Mutating an antibody Fv against a helix-turn-helix transcriptional regulator

The target was a helix-turn-helix transcriptional regulator from Burkholderiaceae, or possibly one domain of it.

Target sequence: MLFPIIAATLGKRELDVLRLVAAGLTSKEIGKKLKISPRTVSKHRENLMRKLQIHDMAGLLRIANSLR

Starting Fv, numbered sequentially along each chain: VH: EVQLVESGGGLVQPGGSLRLSCAASGFTFSSFHMSWVRQAPGKGPEWVANILTDGSVTHYVDSVKGRFTISRDNAKNSLYLQMNSLRAEDTAVYYCARIMNYRNPRSYWGQGTLVTVSS VL: DIQMTQSPSSLSASVGDRVTVTCRASEFIAIYLNWYQQKPGKAPKVLIYAASNLQSGVPSRFSGSGSGTDFTLTISSLQPEDFATYYCQQLLYNPATFGQGTKLEIK

Folding the sequences together gives this model.
């Protein structure tokens, strides 16, 4: 189920992290690509999951795929 | 059954302040992100501000930053918009809106409350 | 900010006509687009969410299509109650901008 208003609650960095998680990158790989620490990536992942009100990877992947 | 009822609009002079309220009923208010949307006469709607379920994060359109504050009181099922330093271009009908989520894709807007900023 | 440009700005049509209106985003927004109907004195009502999904309670004569930057709302056979102003809105980026509207009038 798609929720089009949800993306407007995310910051640009959180959208970047969301796309890279959906591409299969680890927090370490995302941190290298975005030039931020893996701990900061994990924080962004936690925040975007909370903002999107999702609790699993399947939900996250559905939303990320809808961004393509 | 879902209701959003706005109040607090009126006529105010430039530079003045107003506080808008939105009373929510018919749903679990604390489970939804909320927003304010405004519509100036003869123009399309303009998204103004949103607030997360717990009030932790707020966003604003640039034209109102520093002047408007969105807030919520989940115990009272209420959403607020404090509007300071009002300008003529803030004249609009202000709508309270429930932001759709993945479990509840239905969109609900209130009936609106008119704010007129005029000398 | 992402600009949403609707076409046409207004049109006249008869009951029973098939009508299409378009919405173009200045940047890629994937499927994050809603369509709204607004009648005078009323709040906008969501018709279509996520580009092509019909909102509950909306008649099946309404449909939406498109992704990316180009989107279309279609009314397959106009009814008297469909004369209104229609808006699109992108919901991918802050601020979640609306188009300027398309006014649909009776001919």
């Amino acid at each position: 189920m798609l929720f089009p208003i949800i993306a407007a609650t995310l910051g640009k960095r959180e959208l970047d992290v969301l796309r890279l998680v959906a591409a299969g990158l680890t927090s370490k790989e995302i941190g290298k690509k975005l030039k931020i620490s893996p701990r900061t990536v994990s924080k962004h992942r936690e925040n975007l999951m909370r903002k999107l009100q999702i609790h699993d990877m399947a939900g996250l992947l559905r939303i990320a795929n809808s961004l393509r | 059954e879902v209701q959003l009822v706005e109040s607090g609009g009126g006529l105010v002079q430039p530079g003045g302040s107003l506080r808008l309220s939105c009373a929510a009923s018919g749903f679990t208010f604390s489970s939804f992100h909320m927003s304010w949307v405004r519509q100036a006469p003869g123009k399309g709607p303009e998204w103004v501000a949103n607030i997360l379920t717990d009030g932790s994060v707020t966003h604003y359109v640039d034209s109102v930053k520093g002047r408007f504050t969105i807030s919520r009181d989940n115990a009272k099922n209420s959403l607020y918009l404090q509007m300071n330093s009002l300008r003529a271009e803030d004249t609009a009908v202000y709508y309270c809106a429930r932001i759709m989520n993945y479990r509840n894709p239905r969109s609900y807007w209130g009936q609106g409350t008119l704010v007129t900023v005029s000398s | 900010d992402i600009q949403m440009t609707q076409s046409p700005s207004s049109l006249s049509a008869s009951v029973g006509d098939r009508v299409t209106v378009t919405c173009r985003a200045s940047e890629f927004i994937a499927i994050y687009l809603n369509w709204y109907q607004q009648k005078p004195g009323k709040a906008p009502k969501v018709l279509i969410y996520a580009a092509s999904n019909l909102q509950s309670g909306v008649p099946s004569r309404f449909s939406g299509s498109g992704s990316g930057t180009d989107f279309t709302l279609t009314i397959s056979s106009l009814q008297p109650e469909d004369f209104a102003t229609y808006y699109c809105q992108q919901l991918l980026y802050n601020p979640a901008t609306f188009g300027q509207g398309t006014k649909l009038e009776i001919k």

All structures here were computer models, and the effects on binding were predicted from them rather than measured.

The first design carried VL L92R, in CDR-L3, where the leucine packed against the target's L67. Under this variant, interaction with the target was predicted to be disfavoured. The model gave no reliable pose for the arginine, though a long, charged side chain was probably a poor substitute for a contact between leucines. The starting Fv remained the parent, the best design so far and the base for the next mutation.

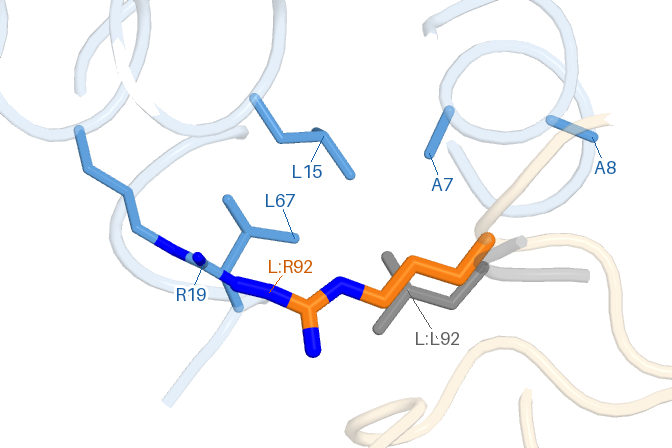
VL L92R near target A7, A8, L15, R19 and L67, with the old side chain in gray, the new one in orange and target residues in blue. Here and below, any dashes link polar atoms that lie close in one sampled model; the text counts only contacts that most of the models share.

Next came VH I99N, at a CDR-H3 isoleucine that had no consistent contact with the target. Think of it as a neutral mutation for predicted binding. The asparagine only grazed target I6, so there seemed to be little gained or lost, and the parent stayed as it was.

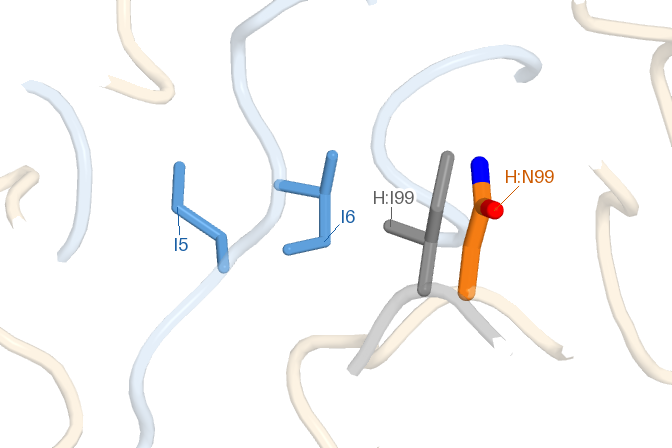
VH I99N beside target I5 and I6.

VL I31F and VL L91D were tried together. I31, in CDR-L1, brushed the target's L2 and S66, while L91, in CDR-L3, packed on target I5 and hydrogen bonded to target A8, backbone to backbone. All told, the variant was predicted to bind more weakly, and it was dropped. No dependable pose emerged. An aspartate would be costly to bury beside a hydrophobic stretch, and a phenylalanine might have crowded its neighbours, but the two effects could not be separated.

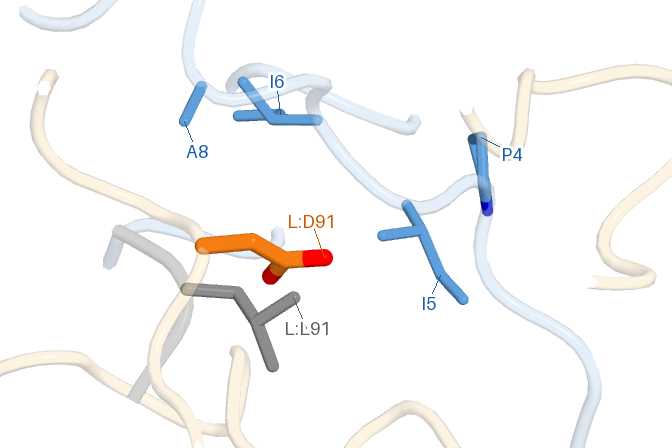
VL L91D with target P4, I5, I6 and A8.

Another design paired VH H33F with VH V57L. The CDR-H1 histidine lay against target T9 and Q53 and hydrogen bonded to the backbone of target K51, which the CDR-H2 valine just reached. Judged against the parent, the pair conferred diminished binding in the model and was set aside. Its placement on the target was uncertain. Phenylalanine cannot make the histidine's hydrogen bond, which offered one explanation, although the leucine could also have contributed.

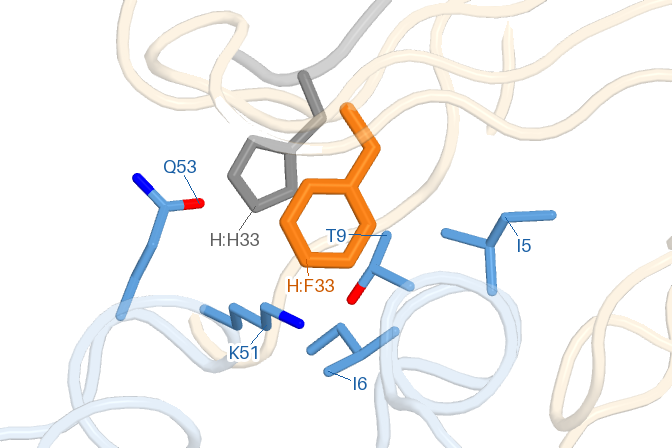
VH H33F, laid onto the parent's pose, with target I5, I6, T9, K51 and Q53.

VH I99T returned to the CDR-H3 isoleucine that lacked a steady partner. With threonine there, the interaction was predicted to be less favourable, and the isoleucine stayed. The model did not settle on a pose. Since asparagine had been tolerated, polarity alone was an unlikely cause, and the contacts did not explain the difference.

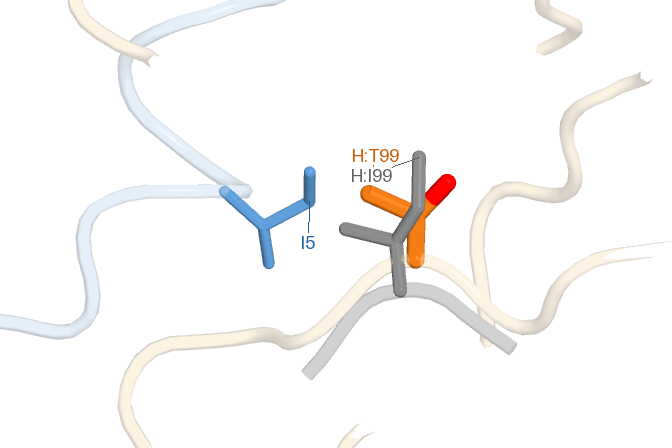
VH I99T next to target I5.

VH H59Q replaced a CDR-H2 histidine that made only glancing contact with target T9. This one came out as an upgrade to predicted binding and became the parent. The glutamine packed on T9 and hydrogen bonded to its backbone, while elsewhere VL L92 lost its contact with target L67. A flexible side chain tipped with an amide could probably reach the backbone of this target loop more easily than a rigid ring could.

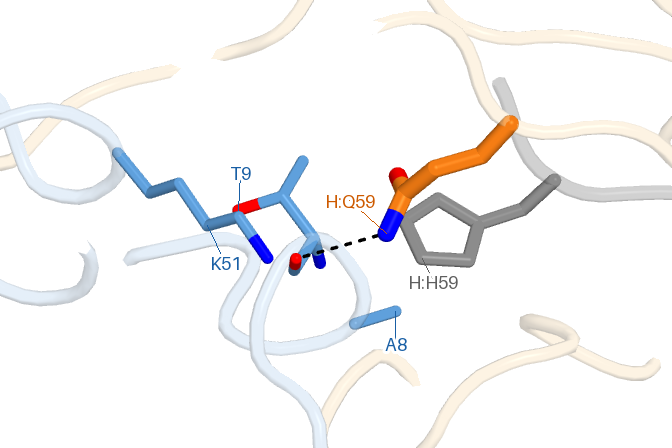
VH H59Q with target A8, T9 and K51.

In the new parent, VL L91 packed on target I6 and paired its backbone with those of target A7 and A8. The next design changed it to alanine. Overall, VL L91A was predicted to bind far more strongly, and it took over as the parent. The alanine kept the backbone pairing and packed on A7.

The interface shifted elsewhere too. VH Y102 gained a backbone hydrogen bond with target F3, VH P105 packed on that same residue, and VL E27 formed a salt bridge with target K12. In exchange, VH S56 lost its hydrogen bond to target R50, VH Q59 stopped packing on target T9, and VL F28 left target R68. Backbone pairing needs no large side chain, and trimming the leucine may have let the target's N-terminal segment settle more closely between VH and VL.

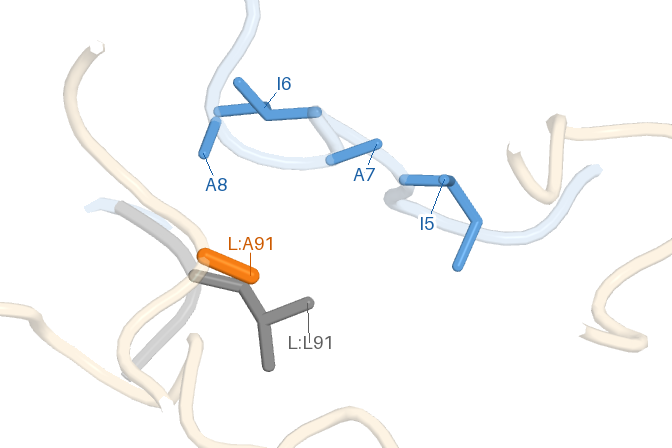
VL L91A alongside target I5, I6, A7 and A8.

VH L52H altered a CDR-H2 leucine that rested on the target's R50 and K51. Compared with the parent, it conferred greatly diminished predicted binding and was discarded. There was no trustworthy pose to inspect. Arginine and lysine have long hydrocarbon stems beneath their charged tips, and leucine plausibly covered those stems better than a flat, polar histidine could.

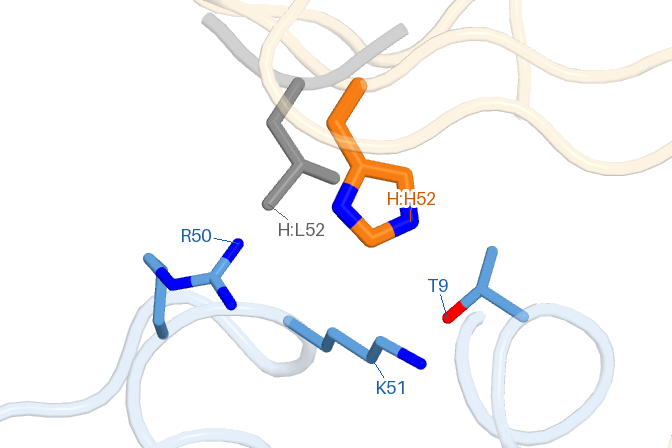
VH L52H near target T9, R50 and K51.

VH Y102F removed the hydroxyl from a CDR-H3 tyrosine that packed on target L2 and Q53 and shared a backbone hydrogen bond with target F3. Under this variant, the predicted interaction was essentially unaffected, so the parent did not change. The phenylalanine kept the backbone bond and packed on target L2, F3 and I54. The hydroxyl apparently contributed little.

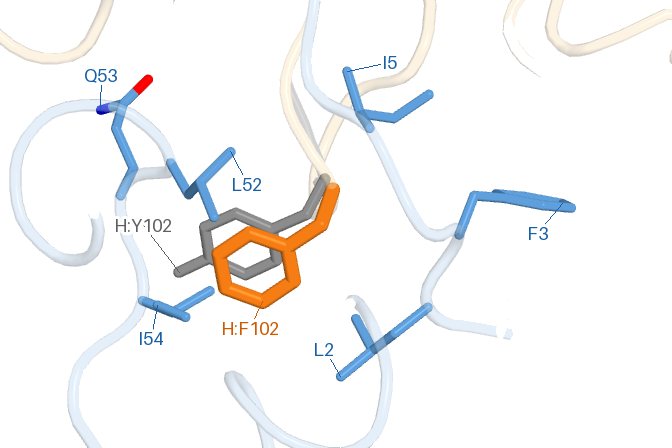
VH Y102F among target L2, F3, I5, L52, Q53 and I54.

The following design combined VH Y102F with VH V57I. In the parent, the tyrosine still sat on target L2 and Q53 with its backbone bonded to target F3, and the valine skimmed target R50 and K51. The pair amounted to an upgrade in computed binding, and both mutations were carried forward. VH I57 packed on target N47 and K51, while VH F102 held on to L2 and the bond with F3.

Because Y102F alone had been neutral, V57I was the likelier source of the gain, with its extra carbon turning a marginal contact into real packing against the target helix. Leucine had been tried at this position only alongside VH H33F, so that result could not rank leucine against isoleucine.

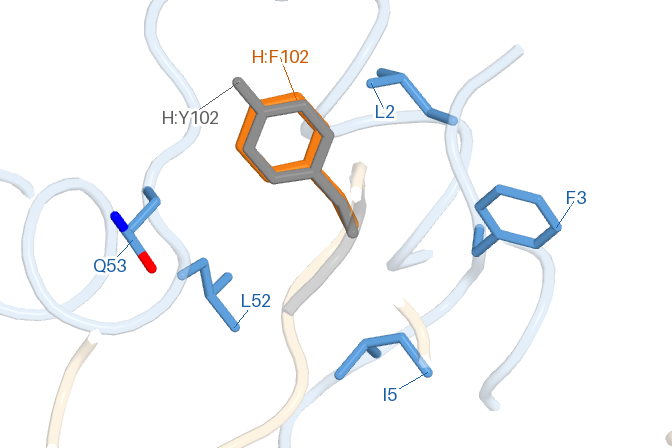
VH Y102F with target L2, F3, I5, L52 and Q53.

VH F102I then swapped the ring, which lay against target L2, for a branched aliphatic side chain at the position whose backbone bonded to target F3. Taken as a whole, the variant was predicted to bind more strongly, and it became the parent. The isoleucine preserved both interactions and also packed on target I54, G59, R62 and I63. Tyrosine and phenylalanine had performed alike here, which suggested that shape was what mattered: the more compact isoleucine seemed to fit into a largely hydrophobic hollow that neither ring entered as well.

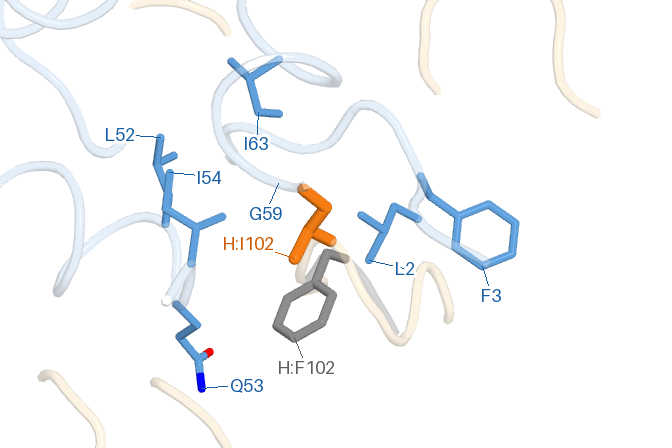
VH F102I with target L2, F3, L52, Q53, I54, G59 and I63.

VH P105I changed a CDR-H3 proline that nestled against target F3 and I5. Set against the parent, it conferred weaker predicted binding and was not kept. The isoleucine touched target P4 instead, and VH H33 picked up packing on target K51. Proline stacks well on aromatic rings and restricts its own backbone, so the mutation may have cost both a snug contact and some of the loop's shape.

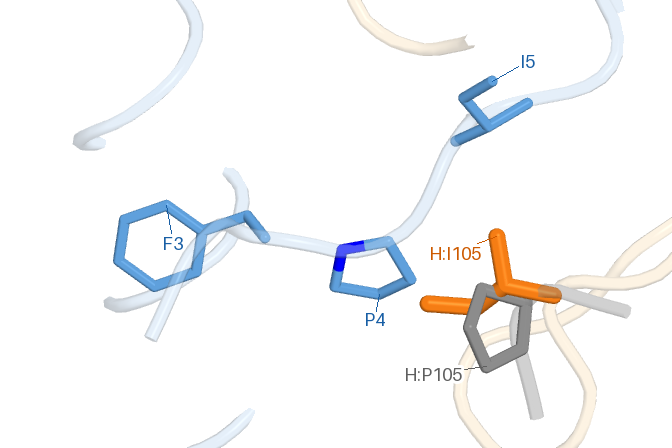
VH P105I beside target F3, P4 and I5.

VL N94I targeted a CDR-L3 asparagine whose backbone paired with target A8 and L10 and whose side chain also hydrogen bonded to the backbone of A8. With this mutation, the modelled interaction was disfavoured, and the asparagine was retained. The isoleucine packed on target T9 and kept the bond to L10, but the bonds to A8 disappeared, as did the one between VL A91 and target A7.

New contacts appeared elsewhere: VH H33 packed on target K51, VH I99 packed on target T9, and VH N50 bonded to the backbone of target A8. These apparently did not make up for loosening CDR-L3 from the target's backbone, which an amide can grip and a hydrocarbon side chain cannot.

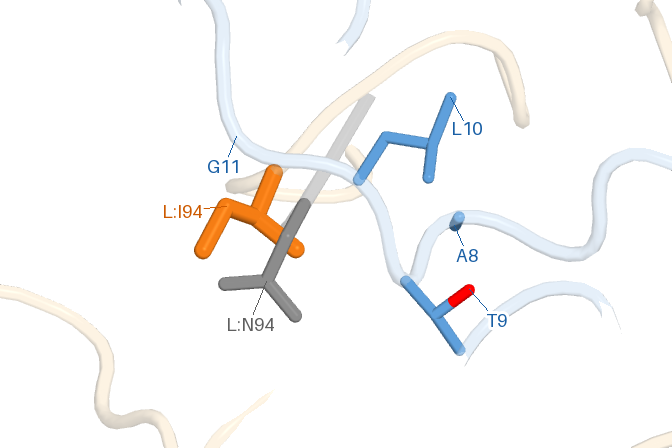
VL N94I along target A8, T9, L10 and G11.

VL Y49P changed a framework tyrosine that packed against target I5. It counted as a downgrade to predicted binding, leaving the parent in place. The proline had no lasting contact with the target, although VL A91 gained packing on target A7. Proline was probably too short to cover I5, and it may also have strained the framework strand.

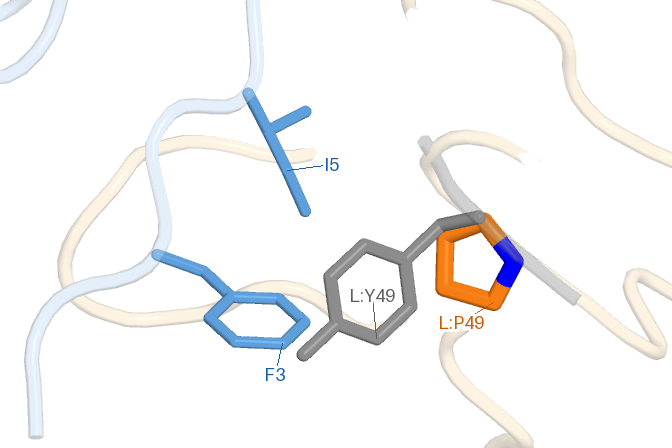
VL Y49P near target F3 and I5.

VL A30F and VL A91P made up another pair. The CDR-L1 alanine at 30 packed on target L67, and the CDR-L3 alanine at 91 paired its backbone with target A7 and A8. On balance, the variant was predicted to bind far more weakly, and neither mutation was kept. VL F30 packed on target R19 and L67, but VL P91 lost the backbone pairing and only grazed target I6 and T9.

VL L92 gained a backbone bond with target L10, while VH M100 came off target I5, and VH I102 lost both its bond to target F3 and its packing on target I54. Proline has no backbone NH to donate, which made it the natural suspect, but neither mutation was tested alone.

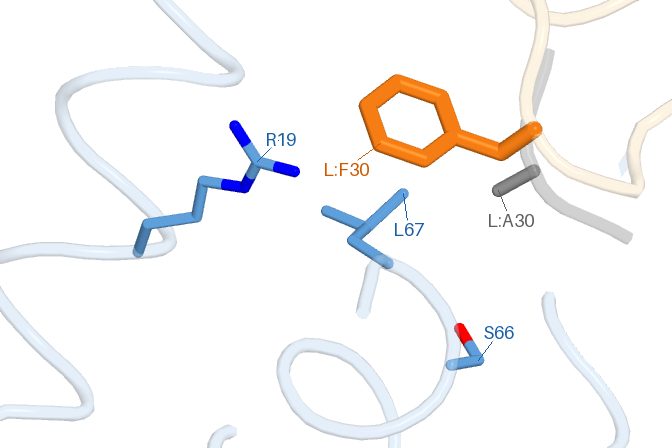
VL A30F with target R19, S66 and L67.

The best design overall was the one produced by VH F102I. Relative to the start, it carried VH V57I, H59Q and Y102I along with VL L91A. It was predicted to bind far better than the starting Fv, and its interface was modelled with confidence.

Final Fv: VH: EVQLVESGGGLVQPGGSLRLSCAASGFTFSSFHMSWVRQAPGKGPEWVANILTDGSITQYVDSVKGRFTISRDNAKNSLYLQMNSLRAEDTAVYYCARIMNIRNPRSYWGQGTLVTVSS VL: DIQMTQSPSSLSASVGDRVTVTCRASEFIAIYLNWYQQKPGKAPKVLIYAASNLQSGVPSRFSGSGSGTDFTLTISSLQPEDFATYYCQQALYNPATFGQGTKLEIK

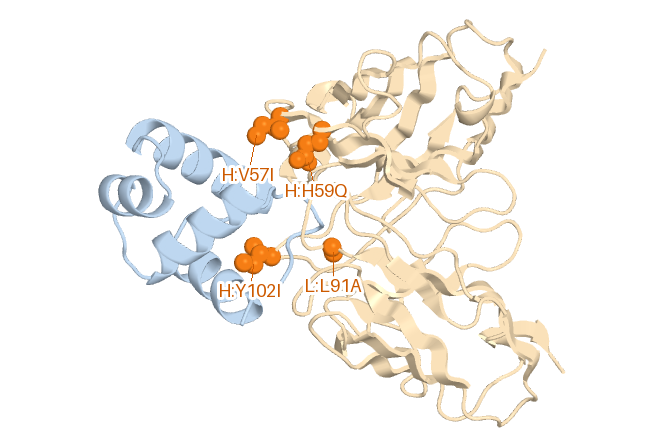
The whole final complex, with the target in pale blue, the binder in pale orange and the side chains that differ from the start as orange spheres.

Above all, the predictions favoured a binder that held the target's N-terminal segment by its backbone. That meant a small alanine at VL 91 pairing with target A7 and A8, an asparagine at VL 94 bonding to A8 and L10, and a glutamine at VH 59 reaching T9. At VH 102, they preferred a branched hydrophobic residue, bonded to target F3 and tucked among L2, I54 and I63. VH P105 and VL Y49 covered the hydrophobic side chains nearby.

On the target's R50 and K51 side, the models favoured aliphatic packing from VH L52 and I57, with VH H33 hydrogen bonding to the backbone. VL Y32 against target S66 and L67, VL L92 and Y93 against target L15, and the salt bridge from VL E27 to target K12 rounded out the interface, though of these only L92 was varied. The predictions argued against charged or polar replacements for the leucines at VL 92 and VH 52, threonine at VH 99, isoleucine at VH 105 or VL 94, and proline at VL 49. Less certainly, since they came only in pairs, aspartate or proline at VL 91 and phenylalanine at VH 33 also looked worth avoiding.